Mutations in a minibinder against a DNA repair methyltransferase

The surface this binder covers is built from two helices, the edge of a strand and the loops beside them, and it mixes alanines and leucines with charged side chains. It belongs to methylated-DNA--protein-cysteine methyltransferase from Pseudomonadota. The structures and binding effects that follow are all computed rather than measured, and they may be mistaken.

Target sequence: MKHRDRTRHARHTHHPCHICQTEMDSPLGRILIARNAHGLSGLWFEGQKYHPGVLAVPRDDHDPLLARTVQALHAYFDGQALQLPALAPQGTPFQQAVWQWLLDIPAGATWTYGQLAARVGRPEAVRAVAAAVGRNPLSILVPCHRVIGANGQLTGYAGGLDRKRALLALEAALEALDAPGARREAQSPTLAEPVQDRSAAPARGVMANNQAPRAPQGASA

Starting binder, 84 residues: SNEALKRTIRLIADMVSKTLDAYLELVNDPDATEEDAKEIEKELKKEVDEKDFSPVVKRYLHRIVHTAMEKAQRRIREAKAARQ

Co-folded model of the target and the binder:
Amino acid sequence: MKHRDRTRHARHTHHPCHICQTEMDSPLGRILIARNAHGLSGLWFEGQKYHPGVLAVPRDDHDPLLARTVQALHAYFDGQALQLPALAPQGTPFQQAVWQWLLDIPAGATWTYGQLAARVGRPEAVRAVAAAVGRNPLSILVPCHRVIGANGQLTGYAGGLDRKRALLALEAALEALDAPGARREAQSPTLAEPVQDRSAAPARGVMANNQAPRAPQGASA
Amino acid sequence: SNEALKRTIRLIADMVSKTLDAYLELVNDPDATEEDAKEIEKELKKEVDEKDFSPVVKRYLHRIVHTAMEKAQRRIREAKAARQ
């Protein structure tokens, strides 16, 4: 079963699952964070849907990747751009493809579920895409909160709709504030860096039709 | 306690959304001044302080309000300079 180490496509190391974990406080509740050998493997708000509960792995508040992630999240909640750590979520190839496209949605922007399905290459499969979005194991870092219904309704979020609204509003305020000055020109396109190896960028050349189908009602229910 | 957490998150989302709305009103108003942004910052921080938030939440919301209003001031300065 083992493939090469391709963070975006791999489950070829077949989990080693999480190897250590930490927790942090946040304004939106406590956050549980876990990593595996390749990167962050989980980030969950307390009480969210699909929370793993108790993880049977050591707590290591001094793990360098976990510590950097905590620092990045504190800065994000303080209103700074989120600096992505290495990400290694586990999931099916379809889930991985959906999550990689989520990384292309810039802070301050949103896509509809239909637009996401088209980008994934499955414009007819909006419900399956929404299910994959809801199964995202890396809240905030893989930005499933940035996907909304066709008429602008938030529709669902594993962390709850108030958390989704708070995250979207924070990001809209901060990204709407970016001055169109010289600083912006240092980073021309907003290419996702899904695990700091730019694995999502190549798919942009094939744009699906942007006639979004209606987002299904309750797709994220 | 779960209900208290949900209510706190709702109030936080409301405050962040109000801050975004204030920012957008300032930067979309050609007559807005940097002093307007500073006054709104004081008003929003006062509203945060009047709510029964923990010190951690108050600090978080104060930083968001400050960052948004400081960026509004920057955008106002840039918009006026661009009209030269």

At the start, the binder's helix 1 lies along the target from D162 to L177 and also reaches target P27, L28 and E46. Its helix 3 meets target P27, F77, D78, L170, L177 and D178. Every mutation is in the binder, and each design is built on and compared with the baseline, the best design so far.

Design 1. Q: What is the predicted effect of I9→P on binding? A: Neutral. In helix 1, proline rests against target L28, D162 and R163, as isoleucine does, while binder L5 and V16 lose touch with target E46 and L170, respectively. Proline usually strains a helix, but no clear cost shows here. The starting binder remains the baseline.

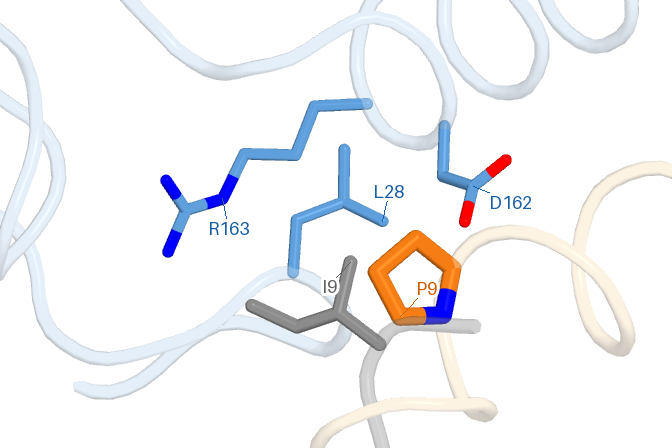
I9→P, with the old side chain in gray, the new one in orange and target L28, D162 and R163 in blue. Only one of the repeated predictions is pictured each time, with dashes for its possible hydrogen bonds; the text goes by what most predictions agree on, which may be fewer bonds.

Design 2. Q: Suppose S17→M/Y23→W/I64→Y/E78→P were present. Would we expect a poorer binder? A: Yes, a poorer one. In the baseline, binder Y23 lies on target L177 and binder I64 on target L170, while binder S17 only grazes the surface and E78 has no lasting contact. The variant cannot be placed reliably, so its contacts offer no explanation. Larger side chains might crowd the interface, or proline might disturb helix 3. None is kept.

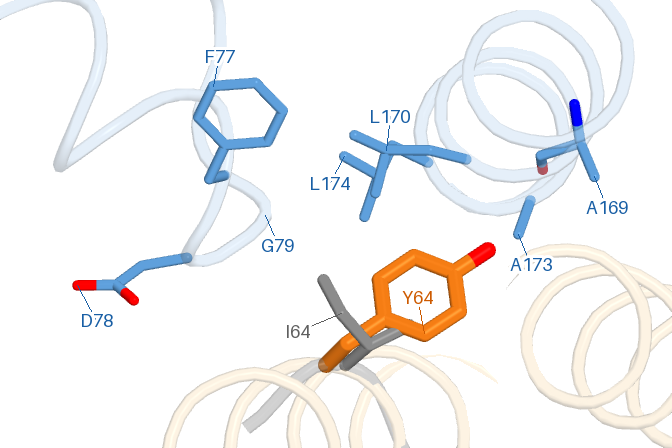
I64→Y, with the variant laid onto the earlier pose, near target F77, D78, L170 and A173.

Design 3. Q: In which direction does R10→L/A68→R/K71→R/E78→P push predicted binding? A: Downward. Binder R10 and K71 give up their salt bridges to target D162 and D178. In a shifted pose, the new R68 meets target A173 and R71 hydrogen-bonds to the backbone of target L174, while P78 stays off the interface. The lost charge pairs may matter, but the mutations cannot be separated, and the baseline stands.

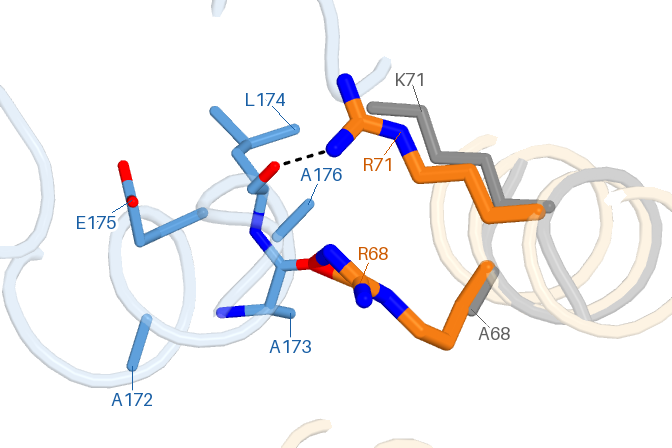
K71→R/A68→R, with the old binder laid onto the new pose, beside target A172 through A176.

Design 4. Q: What verdict describes the computed effect of L5→H on binding? A: Negative. Leucine, early in helix 1, sits against target E46, whereas histidine hydrogen-bonds to target R163. Binder D14 loses its salt bridge to target R165, and binder V16 parts from target L170. The new bond apparently does not repay these losses, so L5 stays.

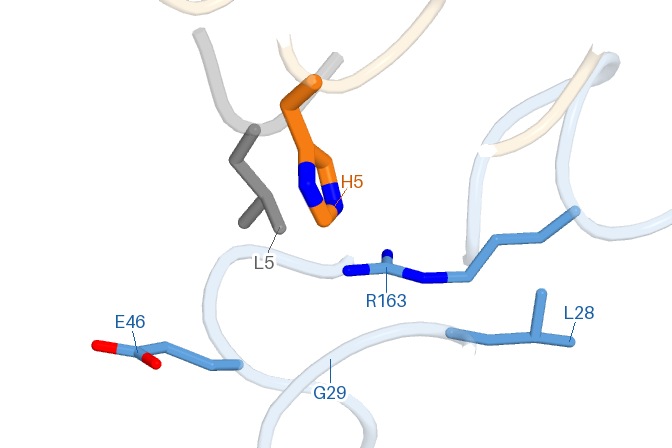
L5→H among target L28, G29, E46 and R163.

Design 5. Q: With A68→S in place, would the binder be predicted to hold less well? A: No, about as well as before. This helix 3 alanine only brushes target L177, and serine, in a shifted pose, makes no consistent contact. There seems to be little to lose here on this baseline, which is unchanged.

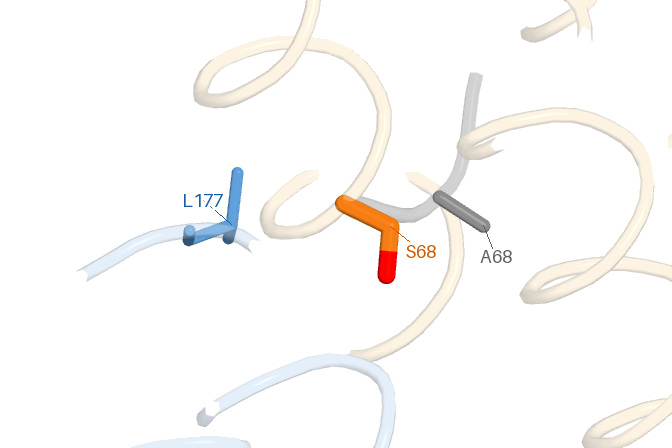
A68→S near target L177.

Design 6. Q: Which way does D14→E move modelled binding? A: Nowhere; it stays put. The helix 1 aspartate forms a salt bridge with target R165 that the longer glutamate does not maintain, and binder V16 comes away from target L170. This suggests the bridge contributes little. The baseline keeps D14.

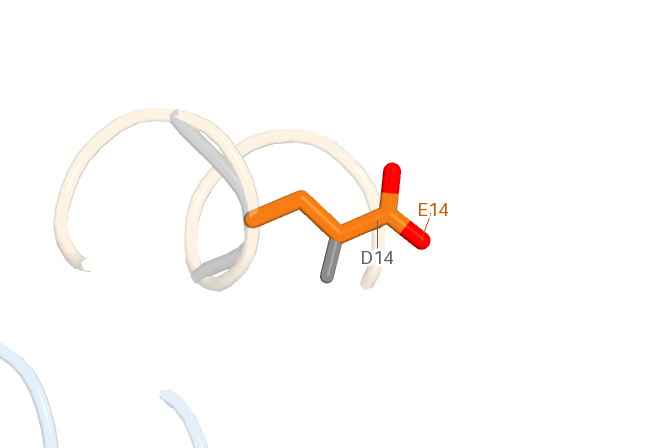
D14→E, with the old binder laid onto the new pose and no target residue close enough to draw.

Design 7. Q: What is the effect of L20→K on predicted binding? A: Positive, and by a wide margin. In helix 1, leucine covers target A172 and A173, and lysine extends that reach to target A176. The pose shifts: binder V57 meets target P27, binder R75 hydrogen-bonds to the backbone of target A179, and binder D14 loses its bridge to target R165. Lysine forms no salt bridge, so the gain may come from its long hydrocarbon stem lying across the alanines, together with the new seating. This becomes the baseline.

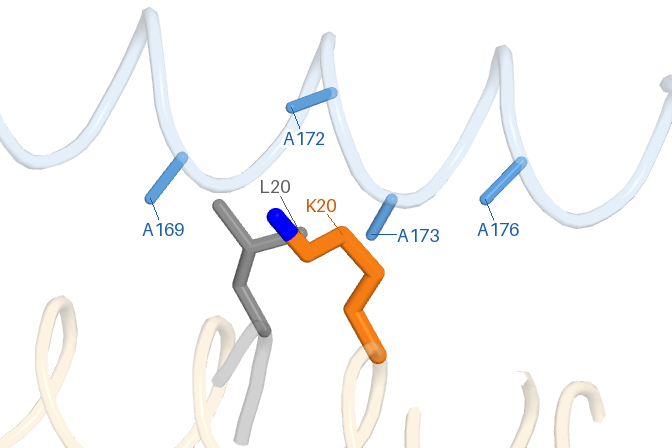
L20→K beside target A169, A172, A173 and A176.

Design 8. Q: Suppose we add L24→E. Is the result a poorer binder in the prediction? A: Yes, a poorer one. Both side chains reach from helix 1 to target A176, so the contacts alone do not explain the drop. A carboxylate is plausibly a less suitable neighbour for alanine's methyl group than leucine is. L24 is retained.

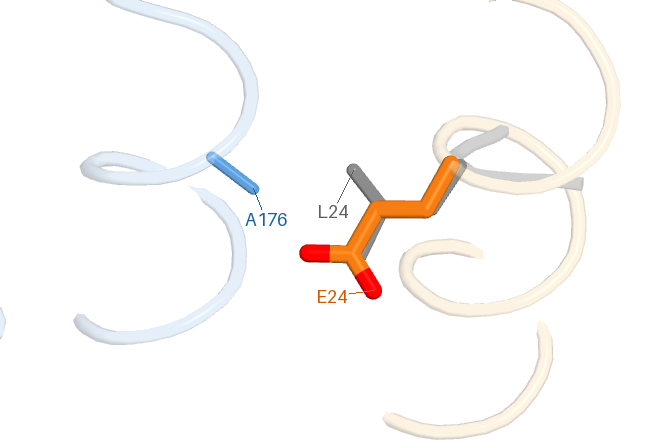
L24→E next to target A176.

Design 9. Q: Where does I12→T/V56→H/Y60→F/R75→K send computed binding? A: Steeply downward. Binder I12 sits on target P27 and L28, which the shorter threonine scarcely reaches. Without its hydroxyl, binder residue 60 loses a hydrogen bond to target H74 and its contacts with target S26 and D78, and K75 drops the bond to target A179. Binder H56 spreads beyond target S26 to D25 and P27, apparently too little to compensate. The loss cannot be assigned to one mutation, and none carries forward.

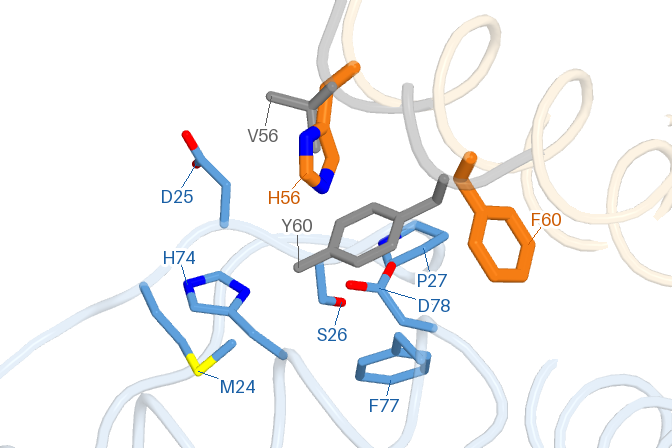
Y60→F/V56→H with target D25, S26, P27, H74, F77 and D78.

Design 10. Q: What effect is A68→T expected to have on binding? A: Negative, strongly so. On this baseline the alanine rests on target L177, whereas threonine only skims target A173. Farther off, binder R10 loses its salt bridge to target D162, and binder L5 leaves target E46. A hydroxyl may be unwelcome now that this position sits against a leucine, though that does not readily explain the distant losses. A68 stays.

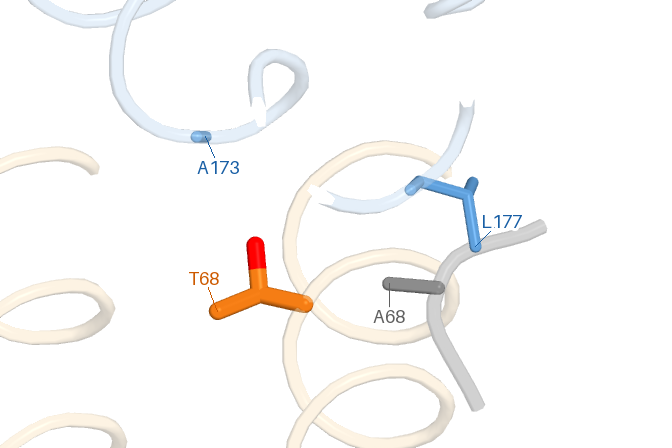
A68→T near target A173 and L177.

Design 11. Q: If the binder carried I12→Y, would its predicted binding be poorer? A: No, better. Tyrosine keeps isoleucine's contacts with target P27 and L28. Elsewhere in helix 1, L5 gains target G29 and A13 leaves target R165. Aromatic rings often pair well with proline, so a broader face against this loop is a plausible reason. Y12 joins K20 in the baseline.

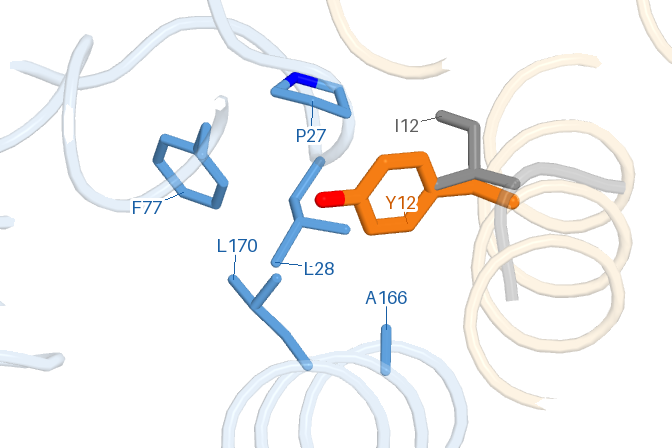
I12→Y with target P27, L28, F77, A166 and L170.

Design 12. Q: In which direction is R10→K/Y12→N/K20→T/R77→K predicted to push binding? A: Downward. In helix 1, K10 fails to keep the salt bridge to target D162, N12 hardly reaches target P27 and L28, and T20 holds target A173 but loses A172 and A176. Binder position 77 is off the interface either way. The shorter side chains probably leave too much surface uncovered, although their separate costs are unknown. The baseline holds.

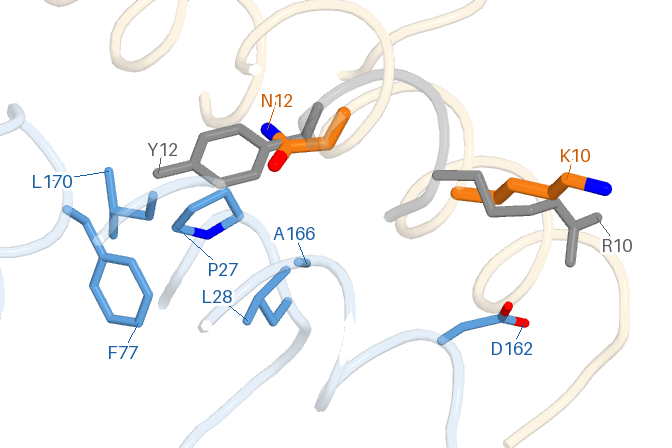
Y12→N/R10→K near target P27, L28, D162 and A166.

Design 13. Q: What is the modelled effect of I40→A on binding? A: Neutral. Position 40 lies in the binder's helix 2, where neither side chain has a lasting contact with the target, which probably explains the indifference. Binder K71 gains a hydrogen bond to the backbone of target L177 without evident benefit. The baseline is unchanged.

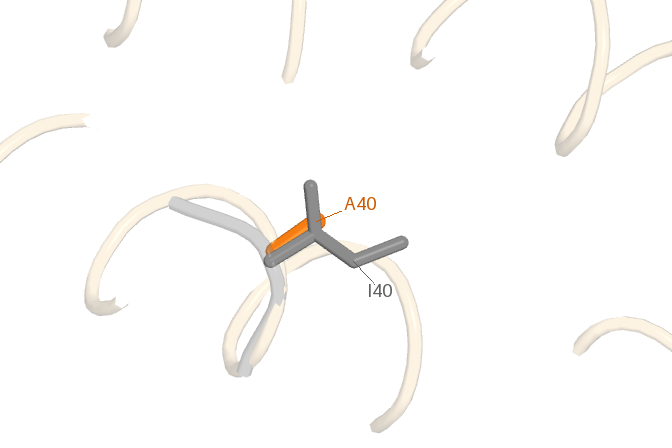
I40→A, with the old binder laid onto the new pose and no target residue near enough to show.

Design 14. Q: Suppose Y60→H/R63→D/A68→L/K71→L were present. Should we expect a poorer binder? A: Yes, a far poorer one. Binder R63 forms a salt bridge with target D78, and aspartate puts a like charge there instead. H60 hydrogen-bonds to target D78 where tyrosine bonds to target H74. Both new leucines touch target L177, but binder K71's bridge to target D178 is gone, and binder K20 and L24 leave target A176. Repulsion and lost charge pairs are likely contributors, though neither is isolated. None of these mutations is kept.

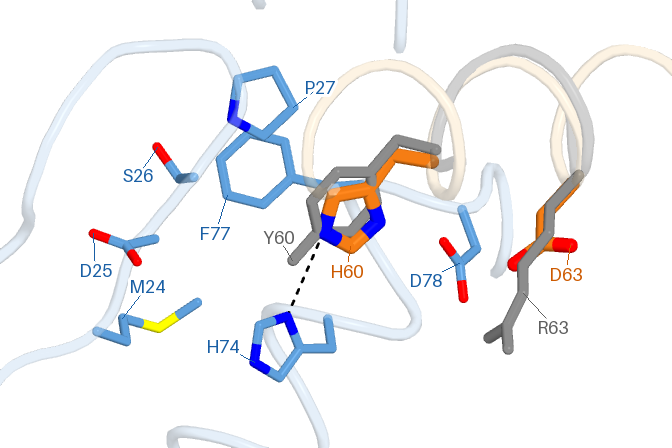
Y60→H/R63→D facing target P27, H74, F77 and D78.

Design 15. Q: Which way does I40→A/Y60→F/I64→F/R74→E move predicted binding? A: Upward. Binder I64 touches only target D78, while F64 spans target D78, G79, L170 and A173. F60 gives up the hydrogen bond to target H74 but lies against target D25, S26, P27, H74 and F77, and binder T67 gains a hydrogen bond to the backbone of target D78. Binder A40 and E74 remain off the interface. Broader aromatic packing is a reasonable explanation, but only I40→A has been tested alone, with a neutral result. All four mutations enter the baseline.

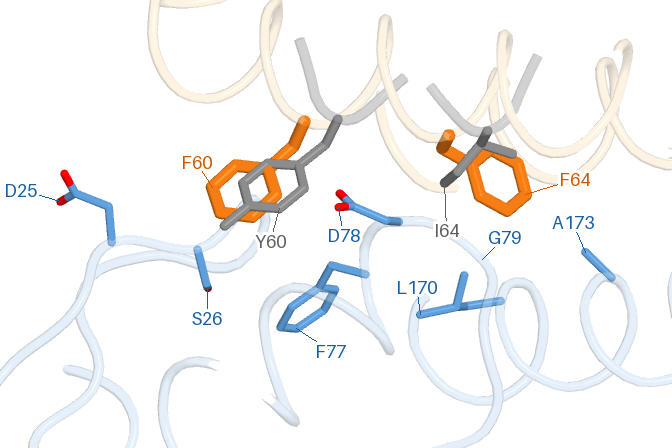
Y60→F/I64→F among target D25, S26, F77, D78, G79, L170 and A173.

Design 16. Q: What is the computed effect of R10→Q/A68→V/K71→R/R75→K on binding? A: Neutral. Q10 replaces the salt bridge to target D162 with a hydrogen bond, and V68 keeps alanine's contact with target L177. K75 loses the hydrogen bond to the backbone of target L177, but R71 supplies one. These exchanges may roughly cancel, and the baseline stays as it is.

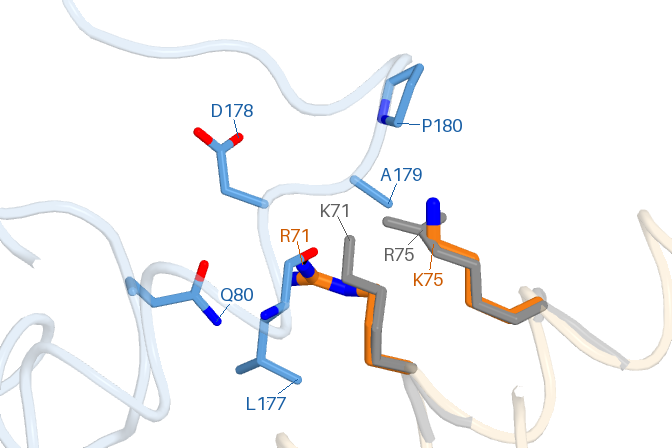
R75→K/K71→R beside target L177, D178, A179 and P180.

Design 17. Q: Suppose A68→V were the only change. Would the prediction be a poorer binder? A: No, one about as good as before. Valine, like alanine, rests on target L177, although binder K20 slips off target A176. Valine resembles threonine in shape, which hints that polarity is the trouble in design 10, but the baselines differ. Alanine is retained.

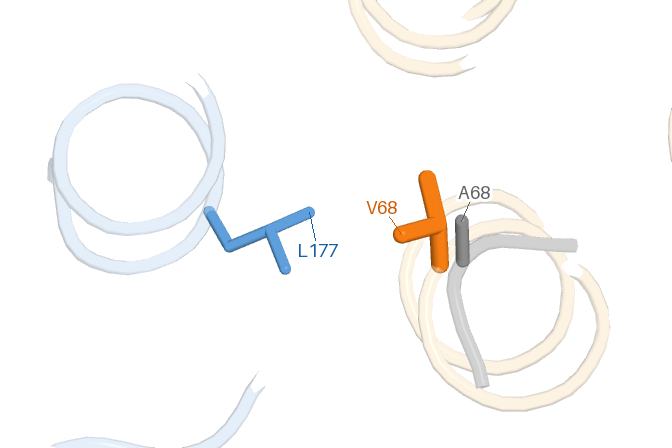
A68→V next to target L177.

The best overall is design 15, which is predicted to bind far better than the starting binder. It carries I12→Y/L20→K/I40→A/Y60→F/I64→F/R74→E.

Final sequence: SNEALKRTIRLYADMVSKTKDAYLELVNDPDATEEDAKEAEKELKKEVDEKDFSPVVKRFLHRFVHTAMEKAQERIREAKAARQ

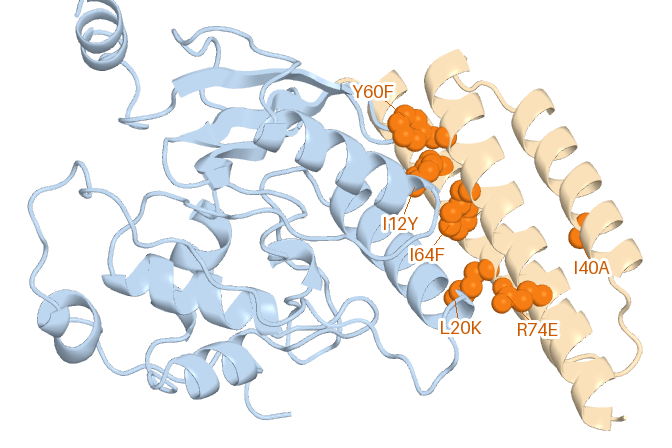
The final complex, with the target in pale blue, the binder in pale orange and the side chains that differ from the start as orange spheres.

What, then, does this target want from a binder? On helix 1, the predictions favor lysine at position 20, stretched over target A172, A173 and A176, and an aromatic ring at 12 against target P27 and L28. A single mutation supports each preference. They also favor leucine over histidine at binder position 5 and over glutamate at 24, and they tolerate either arginine or glutamine at 10 as a partner for target D162.

On helix 3, the favored design has phenylalanines at 60 and 64, covering the surface from target P27 and F77 across to L170, with arginine at 63 opposite target D78. That evidence comes only from combined mutations, and F60 also appears in a much poorer design. Binder position 68 does best as a small nonpolar residue against target L177, whose backbone can accept a hydrogen bond from an arginine at 71 or 75. The predictions disfavor threonine at binder position 68 and, less certainly, short polar side chains at 12 and 20 or an acid facing target D78.